Side-chain swaps in a minibinder against the acetolactate synthase small subunit

The starting design was a 69-residue minibinder that laid its first strand alongside a strand of the target, the acetolactate synthase small subunit, and rested the end of its helix against the start of a target helix. All structures and binding effects were computed with a model, and none was measured.

Target sequence: MGDPGTKELLSLEELEASGQMRTGRKHVLSILVENKPGVLTRIAGLFARRGFNIDTLTVGPTDDEHVSRVTLTVDGALHPIDQVTKQLHKLINVLKIRDLEPADTVTRELALFKVAADGVQRAEVLQLCEIFRGRVVDVTRRSIILEITGTTDKIESFESLLRPFGLVEMMRTGEIAISRGRGET

Starting binder sequence: SHPFKMFMNMIVEKLLTREEVVEAARAKARDQGLEIVNVLLVQYEPARFRRNGKDKPGYHVAAEVRMIQ

Backbone model:
């Protein structure tokens, strides 16, 4: 595996040794596509036909109005992912594909949390939000909506800490990803 | 087909109502061969997007979708 360079190999092995195999099967792909009809379903269909589960598909604009970037997270497979990426390259409107290595990648996600909070609980919720460097984006008499951006771990930690305060709902935008260093992703 | 989460980040030239954003998202998904099953989030972003060297406003739309046919 392309693990971090600080000899953190034991962290992945420790998770595997815990008896729960929950890593090593997730892939984050960055795909540049032309803005043409049907491109996304062709991409999604290729992964589905090969036995991958699509967790999330995030599509957003680039500086070129004719090109979008797709960040695709997929889980589980009977086949190596490089066979799928080779087939993706054959799709007419796919311009570039990268299977991003976690150690060489920065990922971010935005989440919104709606909390039913009043009085003293509201003060504590706001303090937690400040600690996580989040933003208050809406306030009513009976609820507060908070915005957190960051990694999946940060968002999930915040969710866990909010649950005692009456978490009503949480929404997430999905991960976007960019490779580290000077080169283009 | 099995539904999955889709996140659409869209640049806009003007402020839209929630209904207009949802309609735009449905049209965009349909053009891509996907059908929105459930809209999960609509969020306005005044300057989060960058195009032609300028920050642009837009919307984040999160939805559950499935492949059409």
């Amino acid at each position: 595996m392309g693990d971090p360079g600080t000899k953190e190999l034991l962290s992945l092995e420790e998770l595997e040794a815990s008896g729960q195999m929950r890593t090593g099967r997730k892939h984050v792909l960055s795909i540049l596509v032309e803005n043409k009809p049907g491109v996304l379903t062709r991409i999604a269909g290729l992964f589905a036909r090969r036995g991958f589960n699509i967790d999330t598909l995030t599509v957003g604009p680039t500086d070129d109005e004719h090109v979008s970037r797709v960040t695709l997270t997929v889980d589980g497979a009977l086949h190596p992912i490089d066979q799928v990426t080779k087939q993706l390259h054959k799709l007419i409107n796919v311009l570039k594909i990268r299977d991003l290595e976690p150690a060489d990648t920065v990922t971010r996600e935005l989440a919104l949390f709606k909390v039913a909070a009043d009085g003293v609980q509201r003060a504590e919720v706001l303090q937690l939000c400040e600690i996580f460097r989040g933003r208050v984006v809406d306030v009513t008499r009976r609820s507060i909506i908070l915005e957190i951006t960051g990694t999946t771990d940060k968002i999930e930690s915040f969710e866990s800490l909010l649950r005692p305060f009456g978490l009503v709902e949480m929404m997430r935008t999905g991960e976007i990803a960019i490779s580290r260093g000077r080169g283009e992703t | 087909s099995h539904p999955f989460k889709m996140f659409m980040n869209m640049i806009v030239e003007k402020l839209l109502t929630r209904e207009e954003v949802v309609e735009a998202a449905r049209a965009k998904a349909r053009d891509q061969g996907l059908e929105i099953v459930n809209v999960l989030l609509v969020q306005y972003e005044p300057a989060r997007f960058r195009r032609n060297g300028k920050d642009k406003p837009g919307y984040h739309v999160a939805a559950e979708v499935r492949m059409i046919q």

Binder Lys5, Phe7 and Asn9 paired through backbone hydrogen bonds with target Leu57 and Val59, while binder Phe4, Met6 and Met8 covered a hydrophobic patch formed by target Ala44, Ile54, Leu57 and Val59. On the binder helix, Asp31 and Gln32 hydrogen-bonded to the target backbone between Lys36 and Thr41. Each mutant was made from, and compared with, the best design so far, called the reference.

The first mutant combined Q32F, R51H and A62M. Binder Gln32 had hydrogen-bonded to the backbone of target Lys36, Val39 and Leu40, Arg51 to that of target Thr62, and Ala62 had grazed target Arg172. Predicted affinity fell sharply, and the model found no reliable binding arrangement. Phenylalanine cannot make the hydrogen bonds of a glutamine amide, a plausible cause, although the other swaps may have contributed.

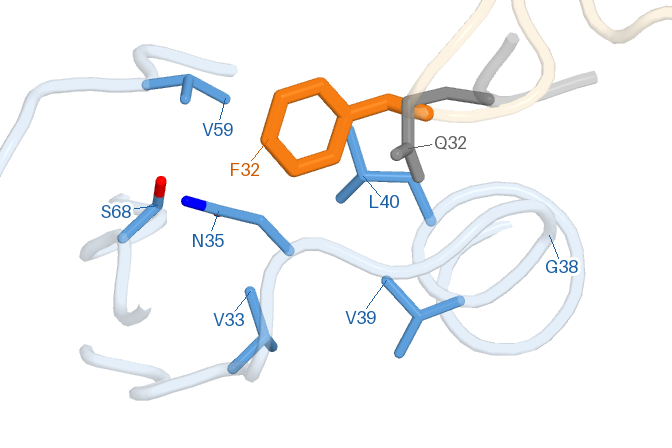
Q32F near target Gly38, Val39 and Leu40, with the old side chain gray, the new one orange and target residues blue. Each close-up shows one of several predicted models, with close polar atoms joined by dashes; the text counts only contacts that most of the models share.

Q32E and R50K altered the same glutamine and a binder arginine that had lightly touched target Thr62 and Asp63. This mutant came out far behind in the prediction, with its placement uncertain. Glutamate has the shape of glutamine, but its charged side chain cannot donate hydrogen bonds, which may have left target backbone carbonyls without a partner.

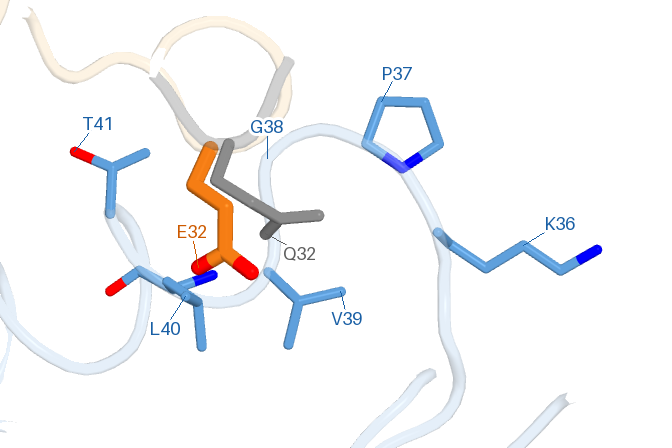
Q32E, overlaid on the reference pose, beside target Lys36 through Thr41.

K5R and F7Y both lay in the pairing strand. Binder Lys5 had bonded to target Leu57 through its backbone, and the Phe7 ring had rested against target Thr56, Thr58 and Arg172 through Gly174. Predicted affinity rose, and the mutant became the reference. Tyr7 kept the ring's contacts, Arg5 added one with target Thr56, and binder Arg51 now reached target Asp63. A hydroxyl may suit the rather polar surroundings of the ring, but the two swaps were not separated.

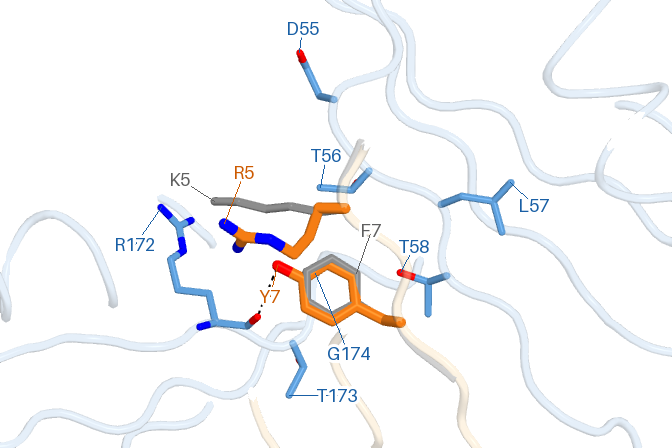
F7Y and K5R with target Thr56, Leu57, Thr58 and Arg172 through Gly174.

The next mutant carried H2Q, L34F and M67I. In the binder, His2 had made no lasting contact, Leu34 had touched target Leu40 and Thr41, and Met67 had covered target Ala44 and Gly45. Predicted affinity decreased. Phe34 extended to target Ala44, Ile67 touched only that alanine, and binder Phe4 lost contact with it. The added ring may therefore have crowded Phe4 away from part of its site.

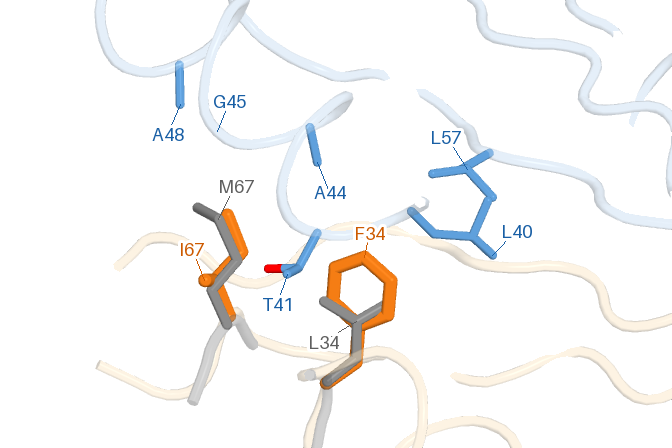
L34F and M67I facing target Leu40, Thr41, Ala44 and Gly45.

Q43K and A62E replaced binder residues that had only brushed target Leu112 and Arg172, respectively. By the model, the mutant was much less likely to bind, and no dependable complex emerged. Such marginal contacts did not explain the loss, although placing glutamate near a target arginine was evidently no guarantee of a gain.

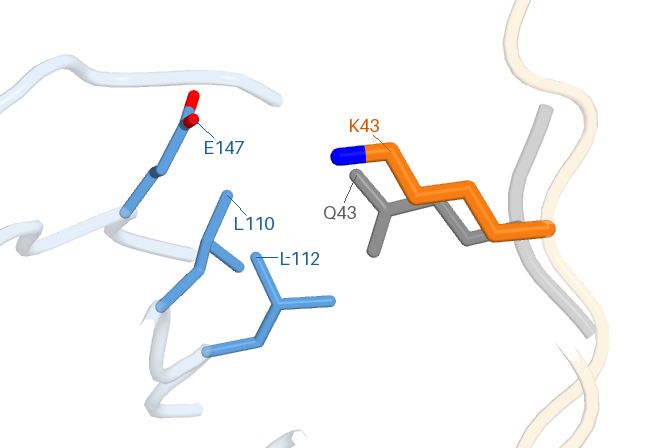
Q43K with target Leu110, Leu112 and Glu147.

H2Q and M67I were then combined with K28F. Neither binder His2 nor the helix residue Lys28 had touched the target consistently, while Met67 had lain over target Ala44 and Gly45. Predicted affinity increased greatly, and all three swaps were carried forward in the new reference. Phe28 settled against target Leu40 and Val59, Gln2 grazed target Asn53, and Ile67 retained target Ala44. Binder Asn9 also gained a hydrogen bond to the backbone of target Val59. Since H2Q and M67I had come out behind alongside L34F, Phe28 was the likeliest contributor, perhaps by burying more of the hydrophobic patch, but it was not tested alone.

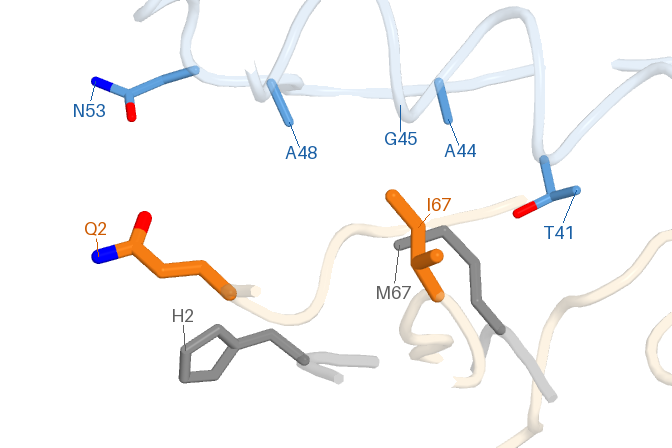
M67I and H2Q with target Ala44, Gly45 and Asn53.

Another mutant combined R5K, R51Q and I67M. Binder Arg5 had paired with target Leu57 while lying near the like charge of target Arg172. Arg51 had bonded to target Thr62 and touched target Asp63 and Glu65, and Ile67 had met target Ala44. Predicted affinity was essentially unchanged, so the reference stood. Gln51 reproduced the arginine's contacts, suggesting that they did not require a positive charge, and Met67 regained target Gly45. Elsewhere, binder Asn52 and His60 gained contacts with target Asp63 and Thr173, while Met8 lost target Val59.

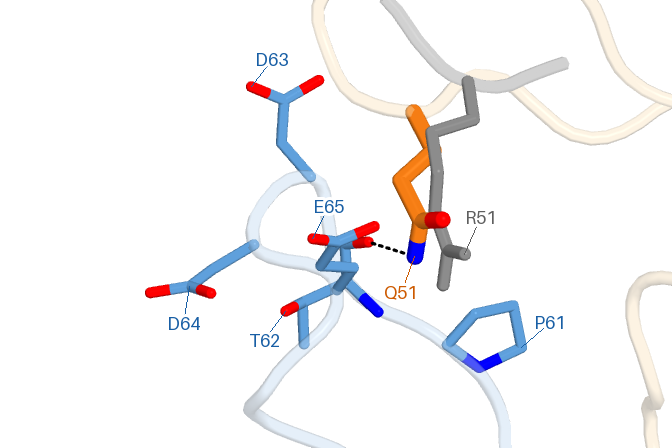
R51Q beside target Pro61 through Glu65.

M6W and Y7H changed neighbors on opposite faces of the pairing strand. Binder Met6 had leaned on target Leu57, and Tyr7 on target Thr56, Thr58 and Arg172 through Gly174. There was a large fall in predicted affinity, and the binder could not be placed with confidence. Tryptophan may have been too bulky, or histidine too small and polar to replace tyrosine.

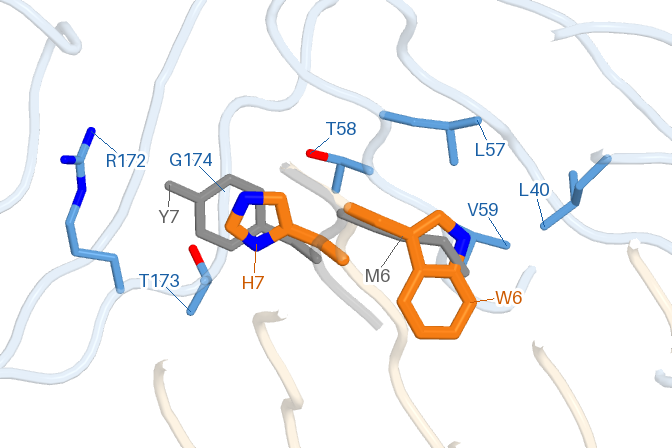
Y7H and M6W, overlaid on the reference pose, with target Leu57, Thr58 and Arg172 through Gly174.

Farther along the strand came N9H and I11W. The side chain of binder Asn9 had hydrogen-bonded to the backbone of target Val59 and Thr173, and Ile11 had rested on target Pro61. The prediction put this mutant far behind and left its contacts unresolved. Asparagine had bridged two target segments, a geometry that histidine might not reproduce, and the large tryptophan could also have interfered.

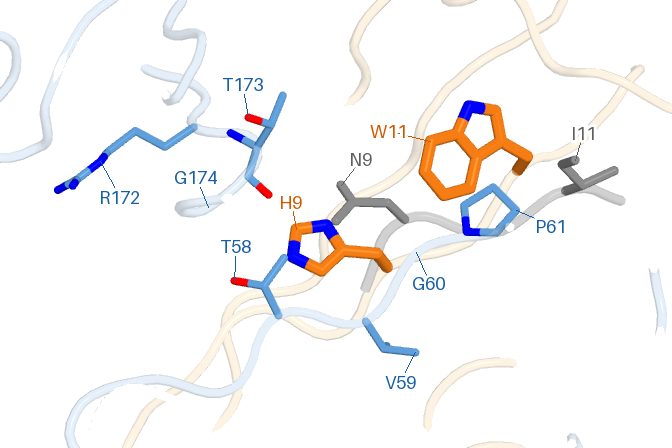
N9H and I11W, overlaid on the reference pose, near target Val59, Pro61 and Thr173.

F4W, G33Y and Q43L were introduced together. Binder Phe4 had sat against target Ala44, Ile54 and Leu57, the Gly33 backbone had bonded to target Thr41, and Gln43 had skimmed target Met171. Predicted affinity fell steeply, with no trustworthy structure for the complex. Tryptophan may have overfilled the phenylalanine site, and the turn after the binder helix may have needed the backbone freedom of glycine.

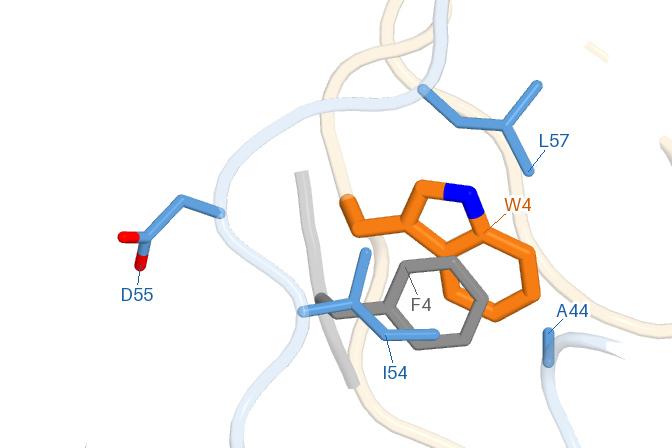
F4W with target Ala44, Ile54 and Leu57.

The following mutant held D31Q and I67Q. Binder Asp31 had touched target Pro37 and shared a backbone hydrogen bond with target Gly38, while Ile67 had contacted target Ala44. Binding became much less likely, by the model, and no clear orientation was found. A polar amide may have suited the alanine surface poorly, though the lost charge and added length at position 31 could equally have mattered.

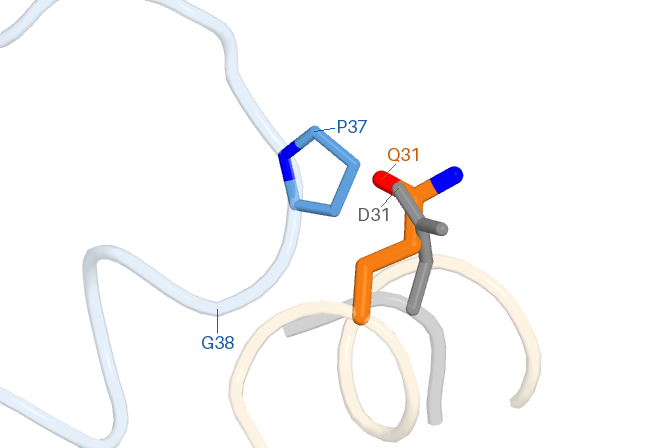
D31Q, overlaid on the reference pose, beside target Pro37 and Gly38.

N9H was next paired with Y44I and F49M. Binder Asn9 had bridged target Val59 and Thr173, Phe49 had lain against target Pro61, and Tyr44 had lacked a steady target partner. Predicted affinity decreased greatly, leaving the interface undefined. Loss of the asparagine bridge was again a possible cause, as was removal of an aromatic ring from the proline.

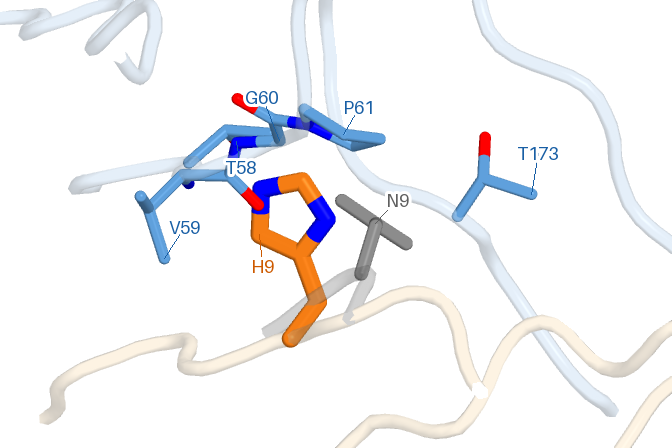
N9H, overlaid on the reference pose, with target Val59, Gly60 and Thr173.

N9V, D31L and R51E changed the bridging asparagine, the binder aspartate beside target Pro37, and the binder arginine against target Thr62, Asp63 and Glu65. The mutant came out far behind in the prediction and had no convincing docked arrangement. Valine offers no side-chain hydrogen bonds, and glutamate may have been repelled by the acidic target loop.

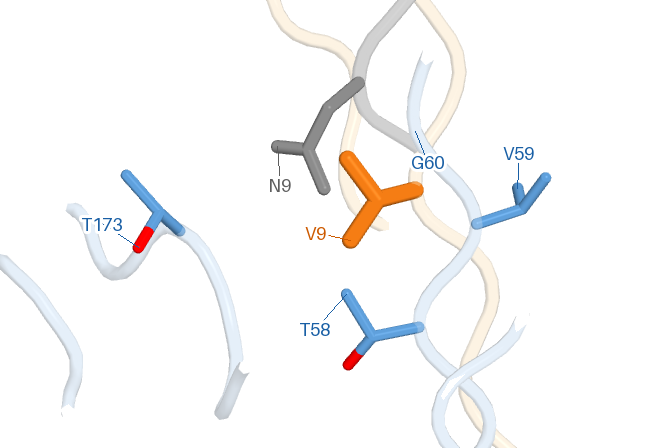
N9V, overlaid on the reference pose, near target Thr58, Val59 and Thr173.

A further mutant contained R5T, N52D and I67A. Binder Arg5 had paired with target Leu57 near target Arg172, the Asn52 backbone had bonded to target Asp63, and Ile67 had covered target Ala44. Predicted affinity dropped sharply, and the model could not settle on a complex. Any relief of repulsion at position 5 was perhaps outweighed by a new negative charge beside the acidic loop or by reduced hydrophobic cover at position 67.

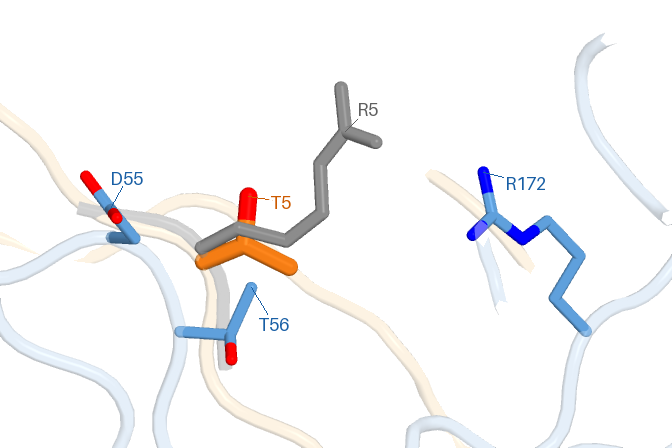
R5T, overlaid on the reference pose, with target Asp55, Thr56 and Arg172.

N9I and D31L put hydrophobic side chains where the binder had met target Val59 and Thr173, and target Pro37 and Gly38, respectively. The model judged this mutant far less likely to bind and gave no reliable contacts. Binder Arg51 was intact here, so changing positions 9 and 31 together was enough for a large loss. Isoleucine could not have formed the asparagine bridge, but its effect was not separable from that of Leu31.

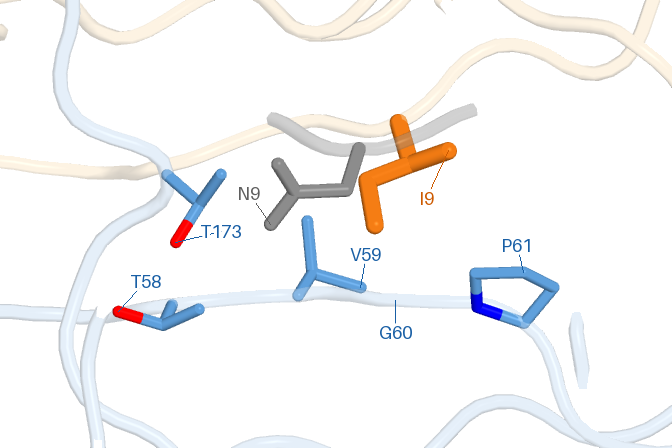
N9I, overlaid on the reference pose, beside target Val59, Gly60 and Thr173.

R5K and R51Q were also tested as a pair. Binder Arg5 had lain by target Leu57 and Arg172, and Arg51 by target Thr62, Asp63 and Glu65. Predicted affinity held about level, and the reference was kept. Both new residues preserved these interactions, including the like-charge approach to target Arg172. Binder Met10 gained contact with target Val59, and Asn52 a bond to the backbone of target Asp63. The similar outcome with and without I67M suggested that isoleucine and methionine served about equally at position 67.

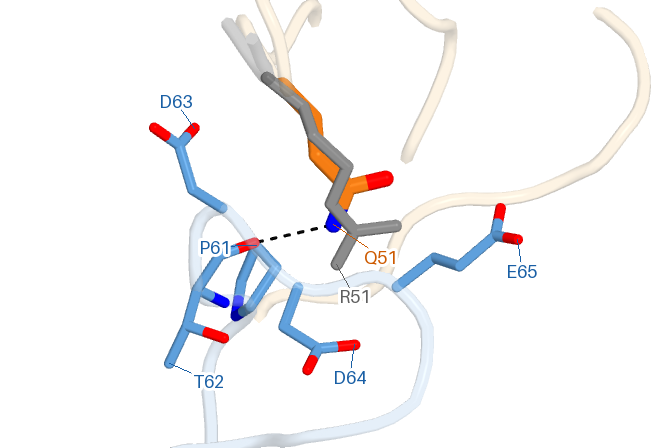
R51Q with target Thr62, Asp63 and Glu65.

M6F and Y7F replaced the binder methionine on target Leu57 and the tyrosine against target Thr56, Thr58 and Arg172 through Gly174. Predicted affinity fell. Phe7 kept the tyrosine's contacts, Phe6 spread onto target Leu40 and Val59, and binder Arg5 and Leu34 also gained contacts. However, binder Phe4 lost target Ala44, Met8 lost target Val59, and Asn9 lost its side-chain bond to that valine. The new ring may have displaced its neighbors, and removal of the tyrosine hydroxyl may have added to the cost.

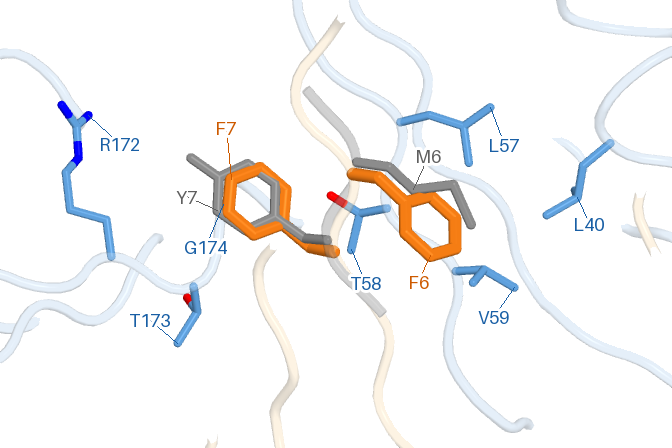
Y7F and M6F with target Leu40, Leu57, Val59 and Arg172 through Gly174.

The best design overall carried H2Q, K5R, F7Y, K28F and M67I. It came out far ahead of the starting design in the prediction, with a confidently modelled interface.

Final binder sequence: SQPFRMYMNMIVEKLLTREEVVEAARAFARDQGLEIVNVLLVQYEPARFRRNGKDKPGYHVAAEVRIIQ

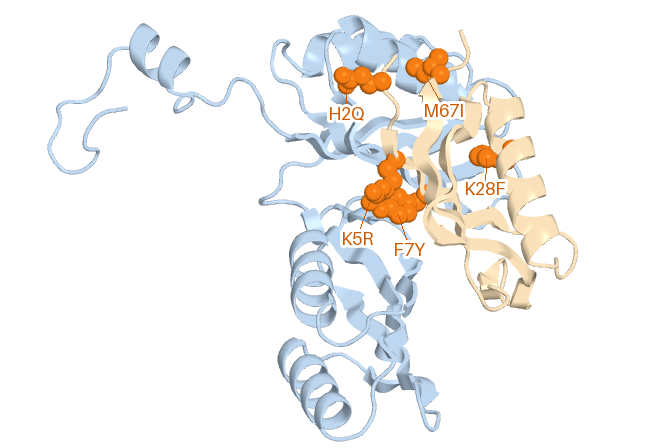
The final complex, with the target pale blue, the binder pale orange and side chains that differ from the start as orange spheres.

Taken together, the predictions favored a binder whose strand paired with target Leu57 and Val59 through positions 5, 7 and 9. On one face, they favored closely fitted hydrophobic groups: binder Phe4, Met6 and Met8, joined by Phe28 over target Leu40 and Val59, with isoleucine or methionine at position 67 over target Ala44. On the other, they favored an aromatic ring at position 7, tyrosine in the best design, against target Thr56, Thr58 and Arg172 through Gly174. The amides of binder Asn9 and Gln32 anchored the target backbone, and binder Ile11 and Phe49 covered target Pro61. Position 5 accepted arginine or lysine, and position 51 arginine or glutamine.

Because swaps were always made in groups, the features to avoid were less certain individually. The predictions disfavored mutants that replaced binder Asn9, Asp31, Gln32 or Gly33, put larger rings at positions 4, 6, 11 or 34, made position 67 small or polar, or set acidic side chains against target Asp63 through Glu65. They favored adding hydrophobic cover from a previously unused helix position while leaving the existing packing and hydrogen bonds in place.